# Swapping residues in a minibinder against 4-oxalocrotonate tautomerase

The target was 4-oxalocrotonate tautomerase from Planctomyces sp. SH-PL62.

Target sequence: MPMYTIVIQSGSVDETAKASLAAEITALHVELSAVPKDWVHVVFQEYAPGSGFNAGEAGPLVALTAAIRSGRSADYKHRLLTSLWTLVKGATGALDEQIVVGLQEVGPGQAMEMGRVMPEVDSNVS

Starting binder sequence: PIELTPDKELLQEQLGIAQRNPDFFRKQGQDPFLGVPVTPEGVQAISDAEVRRMIDDFMRLKALS

Co-folded model of the target and the binder:
């Protein structure tokens, strides 16, 4: 972990834009967390035109979810959210009302990586 | 060709990550990982007890991500 999932309308960004955004998210996470980039995962999930709704009206939307380990500070999470927002908006050109960025915190024993259930994180994590 | 056990294959991958990220692992007090050979021969020579200990250390560090 972390795991970034980007739900976006099919055809709204090309493959170059996806690769660039994935690289920027990876670099952002490394900058904020100082962890190896090898641990950062990014996936795009595309939906067909007509399957996105804003305020009950059909239209494009972008929803980014970042699954991260629990125990990060409120300041860290704020900086991550605001930086992710900037990257998504810049990469997609979506309107503010068409973007949602959220975090999902994963607690001890609730993730499996490297073929093992992940252990308790030390309380000194900043 | 050397066939590594699943745990030794996993360790080899993690040692490669450590070699690519020396500042992170040095900060975490894991400098001993930086001197370990990543080759199949080098990893095969590591005792099973040492392999388990090193994997447990990588798991703890990864839980910080």
């Amino acid at each position: 972990m972390p795991m970034y999932t980007i739900v976006i309308q099919s055809g709204s960004v090309d493959e170059t834009a996806k690769a660039s955004l994935a690289a920027e998210i990876t670099a952002l996470h490394v900058e904020l967390s100082a962890v190896p980039k090898d641990w950062v995962h990014v996936v795009f999930q595309e939906y067909a035109p007509g399957s996105g709704f804003n305020a009950g009206e059909a239209g494009p939307l972008v929803a980014l979810t970042a699954a991260i380990r629990s125990g990060r500070s409120a300041d860290y999470k704020h900086r991550l959210l605001t930086s992710l927002w900037t990257l998504v908006k810049g990469a997609t050109g979506a309107l503010d009302e068409q973007i949602v960025v959220g975090l999902q915190e994963v607690g001890p024993g609730q993730a499996m990586e490297m073929g093992r259930v992940m252990p308790e994180v030390d309380s000194n994590v900043s | 060709p050397i066939e590594l056990t699943p745990d030794k294959e996993l360790l080899q991958e993690q040692l490669g990550i450590a070699q690519r990220n020396p500042d992170f692992f040095r900060k975490q007090g894991q400098d001993p990982f930086l001197g370990v050979p990543v080759t199949p021969e080098g990893v095969q020579a590591i005792s099973d007890a040492e392999v388990r200990r090193m994997i447990d250390d990588f798991m703890r560090l990864k839980a910080l991500s």

Every structure and outcome here came from a computer prediction, with no laboratory measurement behind it.

## p.Asp7Asn, p.Ile17Ala, p.Phe24Ile and p.Ser65Ala

Here's what these four swaps did to the binder: they lowered its predicted affinity. Originally, Asp7 formed a salt bridge with target Arg116, Ile17 lay against target Pro36 and Asp38, and Phe24 covered target Val35, Pro36 and Trp39. Ser65 hydrogen-bonded to the backbone of target Met1.

The mutant gave up a charge, nonpolar bulk and a hydroxyl at once, and could not be placed reliably on the target. Any of those losses might have mattered. The starting sequence remained the working design.

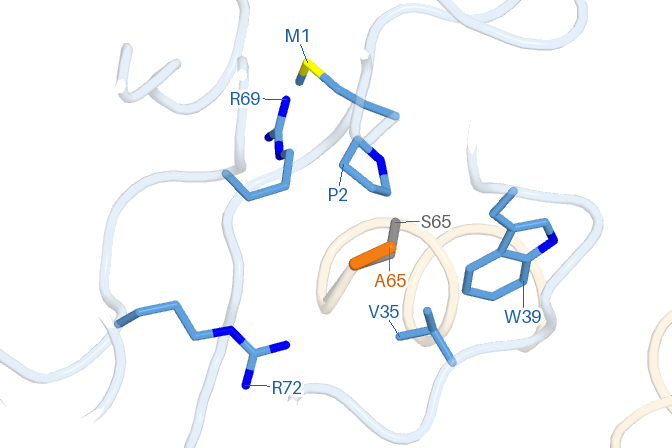
Binder swap p.Ser65Ala near target Met1, Val35 and Trp39, with the old side chain gray, the new one orange and target residues blue. Dashes in these pictures mark polar contacts in a single prediction; the discussion ignores those that don't recur across predictions.

## p.Arg52Glu and p.Phe58Tyr

The mutant carrying p.Arg52Glu and p.Phe58Tyr was predicted to engage the target more strongly than the working design did. In binder helix 5, Arg52 had lacked a steady partner, whereas Glu52 paired with the oppositely charged target Arg116. Phe58 had only grazed target Met114, but Tyr58 rested against target Met114 and Trp39 and hydrogen-bonded to the latter. The charge reversal, the added hydroxyl or both may have helped. Both swaps were kept.

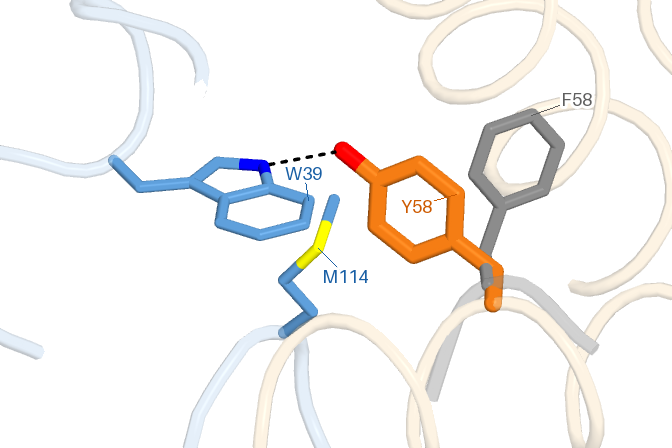
Binder swap p.Phe58Tyr beside target Trp39 and Met114.

## p.Phe25Leu

Predicted consequence of p.Phe25Leu: greatly weakened binding. Phe25, in binder helix 2, had made only glancing contact with target Pro36 and Trp39, yet the mutant had no dependable binding position. Such light contact hardly explained the loss; perhaps the aromatic ring supported the binder's own fold. Phe25 stayed.

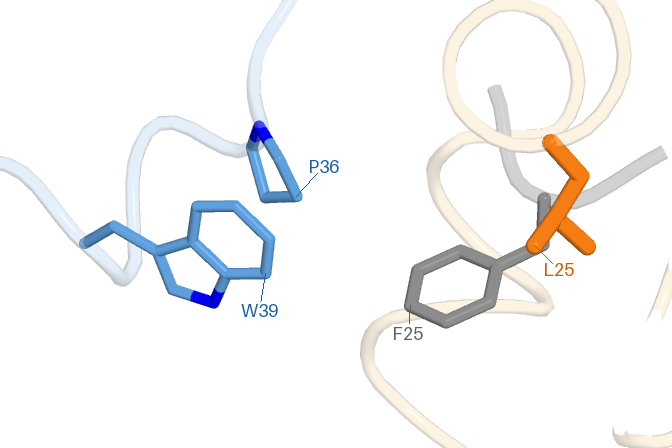
Binder swap p.Phe25Leu near target Pro36 and Trp39.

## p.Lys62Tyr

Here's what p.Lys62Tyr did: it sharply lowered modelled affinity. Lys62, in binder helix 5, had lain along target Trp39 and Met118 and formed a salt bridge with target Glu113. Lysine's flexible hydrocarbon stem and positive tip probably suited this mixed patch better than a rigid, neutral ring. No convincing complex emerged with tyrosine, and the swap was dropped.

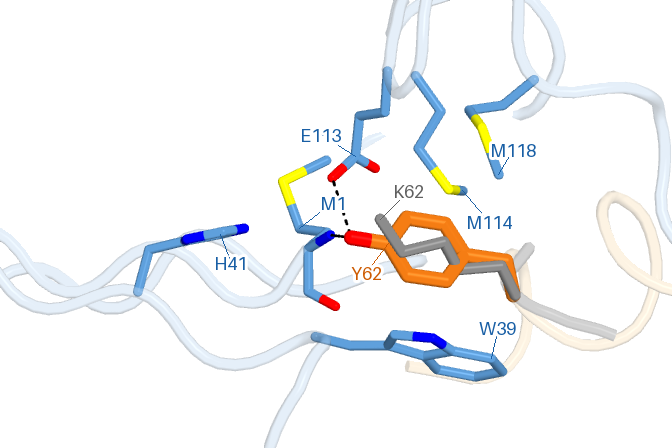
Binder swap p.Lys62Tyr among target Trp39, Glu113, Met114 and Met118.

## p.Leu64Ser

The p.Leu64Ser mutant was computed to bind more strongly than the working design. At the end of binder helix 5, both residues touched target Val121, but a backbone hydrogen bond moved from target Arg72 to Arg69. The smaller, polar serine may have let the binder's tail settle more comfortably. Ser64 was carried forward.

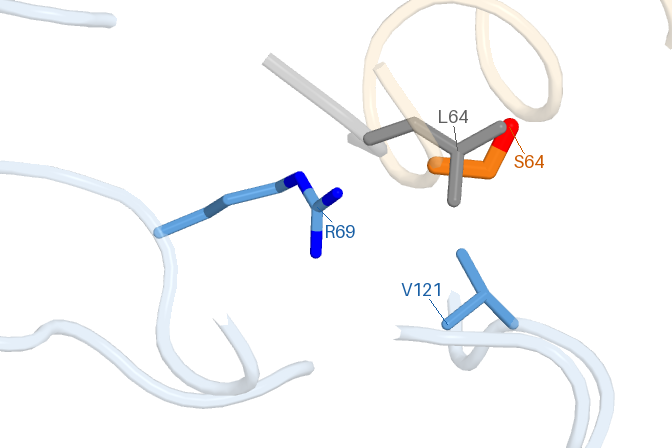
Binder swap p.Leu64Ser beside target Arg69 and Val121.

## p.Leu61Ser

The expected consequence of p.Leu61Ser was much weaker binding. Binder Leu61 had merely brushed target Trp39, but with serine the binder's placement became uncertain. Serine offers less nonpolar surface and favors helices less, so it may have loosened helix 5 between the contact residues Tyr58 and Lys62. Leu61 was retained.

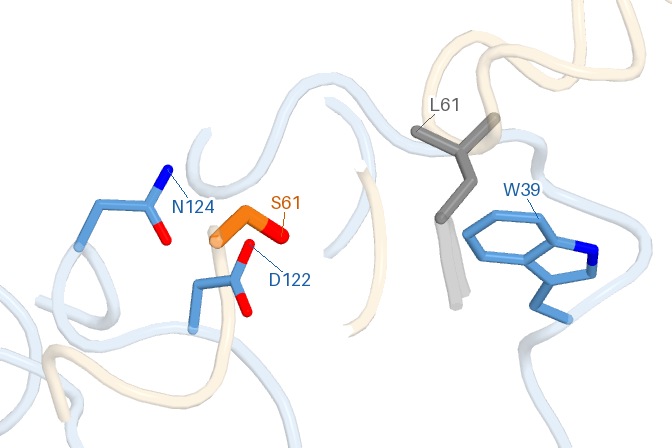
Binder swap p.Leu61Ser, overlaid on the earlier design's pose, with target Trp39, Asp122 and Asn124.

## p.Asp7Lys, p.Arg20Glu, p.Leu61Lys and p.Lys62His

Here's what this combination did: it cut predicted affinity steeply. In binder helix 1, Asp7 and Arg20 had formed salt bridges with target Arg116 and Asp38, respectively, so reversing their charges risked repulsion. Binder position 61 also gained a charge, while the shorter, mostly neutral His62 was unlikely to hold target Glu113 as lysine had. No reliable complex resulted, no single swap could be blamed, and all were discarded.

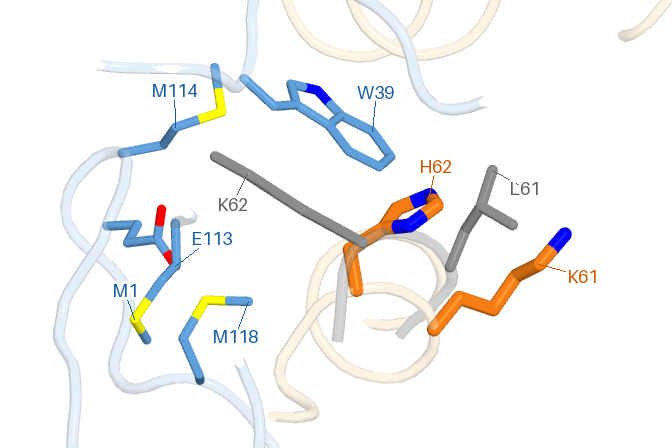
Binder swaps p.Lys62His and p.Leu61Lys, overlaid on the earlier pose, near target Trp39, Glu113 and Met118.

## p.Asp7Glu, p.Phe24Asp, p.Tyr58Trp and p.Met59Phe

This mutant was predicted to engage the target far less strongly than the working design did. Binder Phe24 had covered target Ala34, Val35, Pro36 and Trp39, a nonpolar patch seemingly ill suited to aspartate. Binder Met59 had nestled among target Met114, Arg116, Met118 and Pro119, where a stiff ring might not fit. The other swaps lengthened the acid facing target Arg116 and replaced the tyrosine bonded to target Trp39. With the mutant's position unresolved, these explanations stayed tentative. None of the swaps was kept.

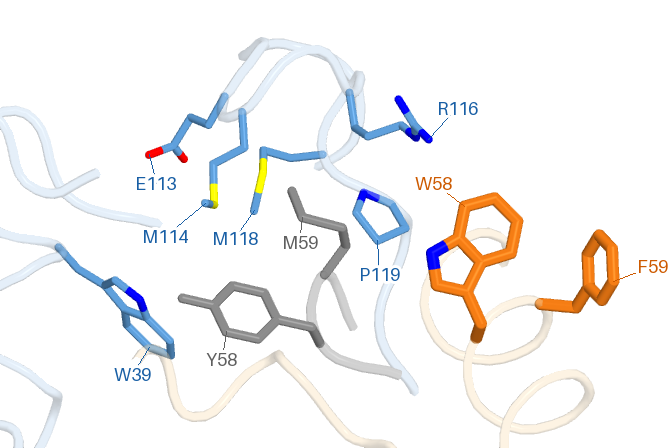
Binder swaps p.Met59Phe and p.Tyr58Trp, overlaid on the earlier pose, with target Trp39, Met114, Met118 and Pro119.

## p.Pro1Gly, p.Gly16Ala, p.Ile46Leu and p.Ser47Pro

Modelled consequence of these four swaps: strengthened binding. None of the positions steadily touched the target before or after, and binder Ser65 lost its contact with target Trp39, so the contacts did not explain the gain. Within the binder, Ala16 might have steadied helix 1, or Pro47 stiffened its loop. All four entered the working design.

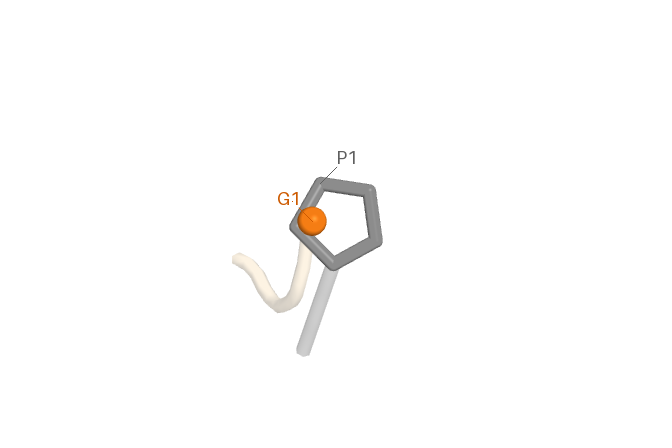
Binder swap p.Pro1Gly, with no target residue close enough to draw.

## p.Pro32Leu, p.Pro37Glu, p.Tyr58Phe and p.Ser64Leu

Here's what these swaps did: they greatly reduced computed affinity. Phe58 lacked the hydroxyl with which binder Tyr58 probably bonded to target Trp39, and Leu64 undid the earlier gain near target Arg69. The binder's prolines, in helix 3 and a loop, had no steady target contacts but may have restrained its shape. The mutant found no trustworthy fit and was set aside.

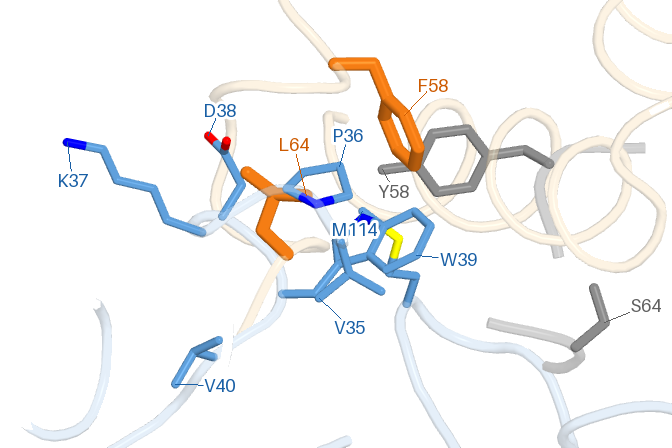
Binder swaps p.Ser64Leu and p.Tyr58Phe, overlaid on the earlier pose, with target Val35 through Val40 and Met114.

## p.Leu46Ile, p.Glu52Arg, p.Tyr58Phe and p.Ser64Leu

The mutant with these four reversions was expected to bind far less strongly than the working design. Neither binder Leu46 nor, at this stage, Glu52 had a steady target partner, while Tyr58 and Ser64 had hydrogen bonds to target Trp39 and Arg69, respectively. The new contacts could not be determined. Two poor results now shared the swaps at 58 and 64, which cast suspicion on that pair without isolating it. The working design stood.

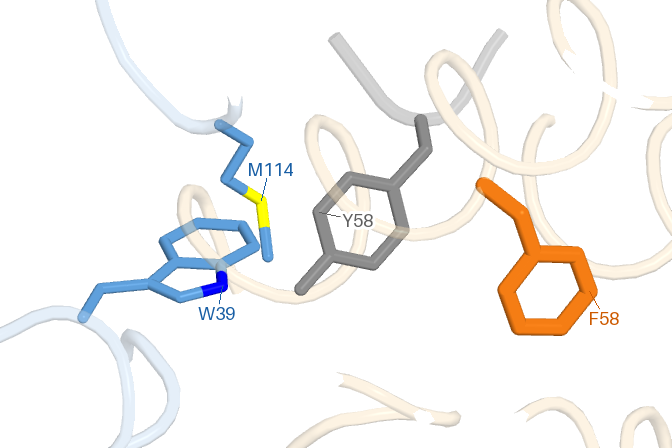
Binder swap p.Tyr58Phe, overlaid on the earlier pose, beside target Trp39 and Met114.

## p.Asp23Glu

Predicted consequence of p.Asp23Glu: essentially preserved binding. The swap lengthened a side chain in binder helix 2 while keeping its negative charge, and neither version made lasting contact with the target. The working design kept Asp23.

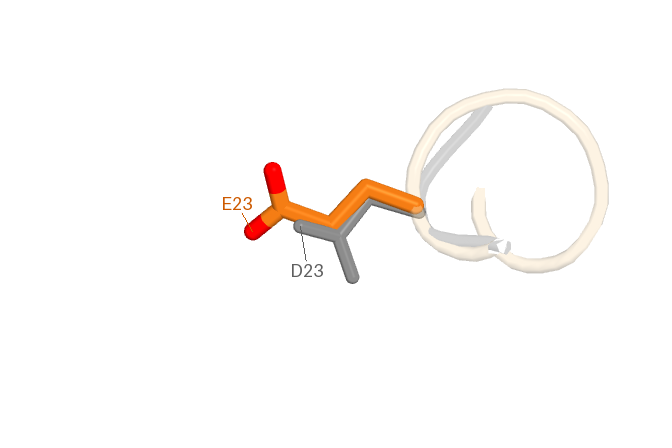
Binder swap p.Asp23Glu, with no target residue within drawing range.

## p.Asp7Ser, p.Glu13Tyr, p.Leu61Phe and p.Lys62Arg

Here's what this set did: it lowered predicted affinity substantially. In binder helix 1, Ser7 lacked the charge that had paired with target Arg116, and Tyr13 put a ring where glutamate had met target Met114. In helix 5, the bulkier Phe61 and Arg62 may have crowded target Trp39. No credible bound arrangement was available to test these ideas, and all four swaps were dropped.

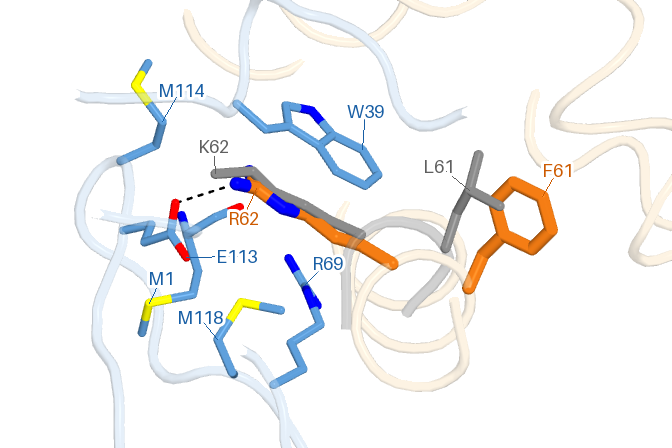
Binder swaps p.Lys62Arg and p.Leu61Phe near target Trp39, Glu113 and Met118.

## p.Ile17Leu and p.Ile55Asp

With p.Ile17Leu and p.Ile55Asp, the modelled binder engaged the target much less strongly than the working design did. Leu17 kept isoleucine's contact with target Asp38 and added target Pro36. Ile55 had skimmed target Arg116, whereas Asp55 and neighboring binder Asp56 both formed salt bridges with it.

However, binder Asp7 lost its own bridge to that arginine, and binder Glu13 and Gln14 came away from target Met114. The acidic pair may have drawn the arginine from helix 1, making new contacts at the expense of more useful ones. Neither swap was kept.

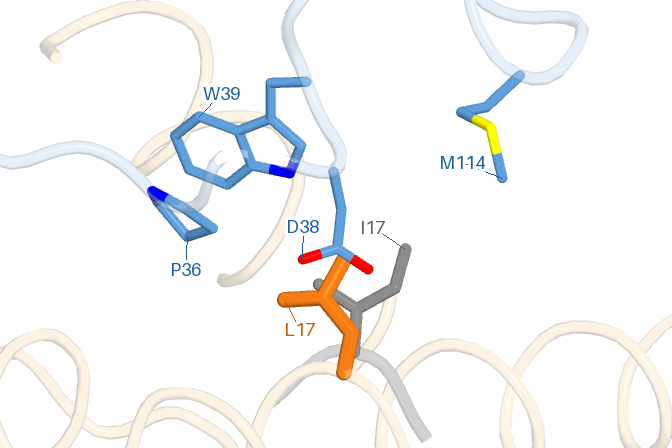
Binder swap p.Ile17Leu with target Pro36, Asp38, Trp39 and Met114.

## p.Gln12Leu, p.Asp31Glu, p.Pro32Gln and p.Gly35Glu

The computed consequence of these swaps was stronger binding. Binder position 12, in helix 1, and the other three, in helix 3, had no persistent target contacts before or after, while binder Glu13 stopped touching target Met114. The interface thus offered no clear explanation. Each new residue generally favors helices more than its predecessor, so a steadier fold was plausible. All four were adopted.

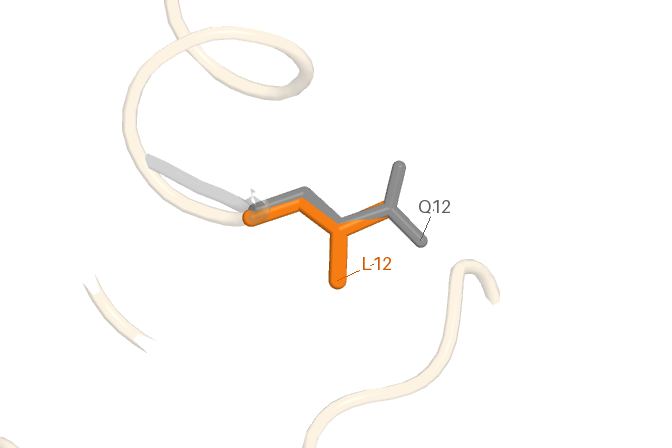
Binder swap p.Gln12Leu, with no target residue near enough to show.

## p.Leu10Arg and p.Lys62Arg

Here's what p.Leu10Arg and p.Lys62Arg did: they lowered predicted affinity by a wide margin. Binder position 10 still touched target Met114, and Arg62 kept lysine's partners, target Trp39, Met118 and Glu113, with added packing against the glutamate. These similar contacts left the loss unexplained. A charge beside the nonpolar Met114, or arginine's broader tip at 62, may have been costly. Both swaps were rejected.

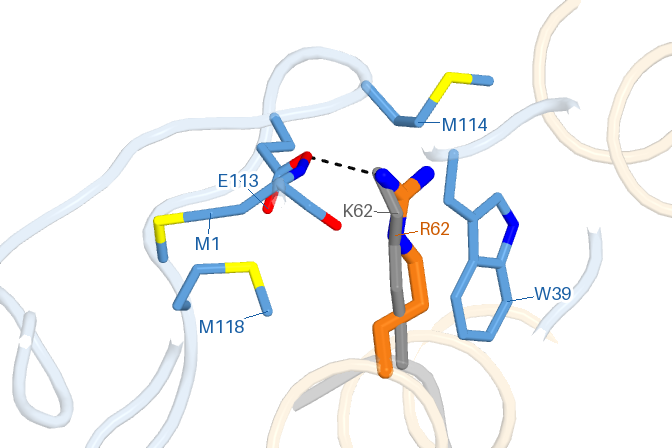
Binder swap p.Lys62Arg among target Trp39, Glu113, Met114 and Met118.

## The resulting design and the target's preferences

The best design overall was predicted to bind far more strongly than the starting one. It carried p.Pro1Gly, p.Gln12Leu, p.Gly16Ala, p.Asp31Glu, p.Pro32Gln, p.Gly35Glu, p.Ile46Leu, p.Ser47Pro, p.Arg52Glu, p.Phe58Tyr and p.Leu64Ser, and its interface was modelled with confidence.

Final binder sequence: GIELTPDKELLLEQLAIAQRNPDFFRKQGQEQFLEVPVTPEGVQALPDAEVERMIDDYMRLKASS

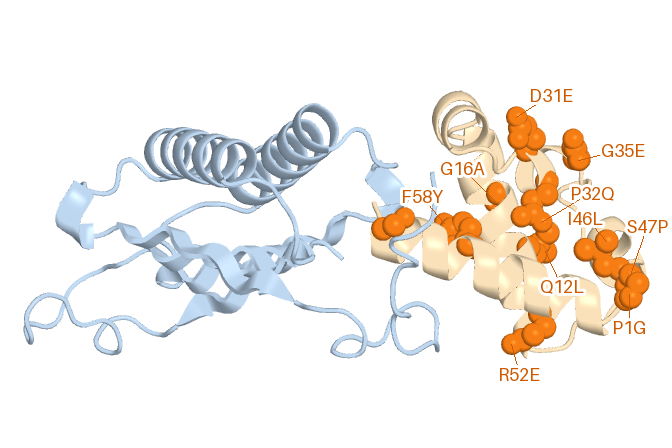
The whole final complex, with the target pale blue, the binder pale orange and side chains that differ from the start as orange spheres.

The predictions favored a binder that covered the target's nonpolar surface around Pro36, Trp39, Met114 and Met118. That job fell to aromatic Phe24, hydrogen-bonding Tyr58, flexible Met59 and aliphatic Leu10. Complementary charges surrounded them: binder Asp7 and, less consistently, Glu52 faced target Arg116, binder Arg20 faced target Asp38, and binder Lys62 faced target Glu113. The predictions also preferred a small serine at binder position 64 and, as groups, swaps away from the interface that plausibly steadied the fold.

The clearest swaps to avoid, each predicted to be very costly alone, were p.Phe25Leu, p.Leu61Ser and p.Lys62Tyr; the first two showed that lightly contacting residues could matter greatly. Combined mutants argued more tentatively against removing the binder's acid at 7, ring at 24 or hydroxyl at 58, and against an acid at 55 or arginine at 10 or 62.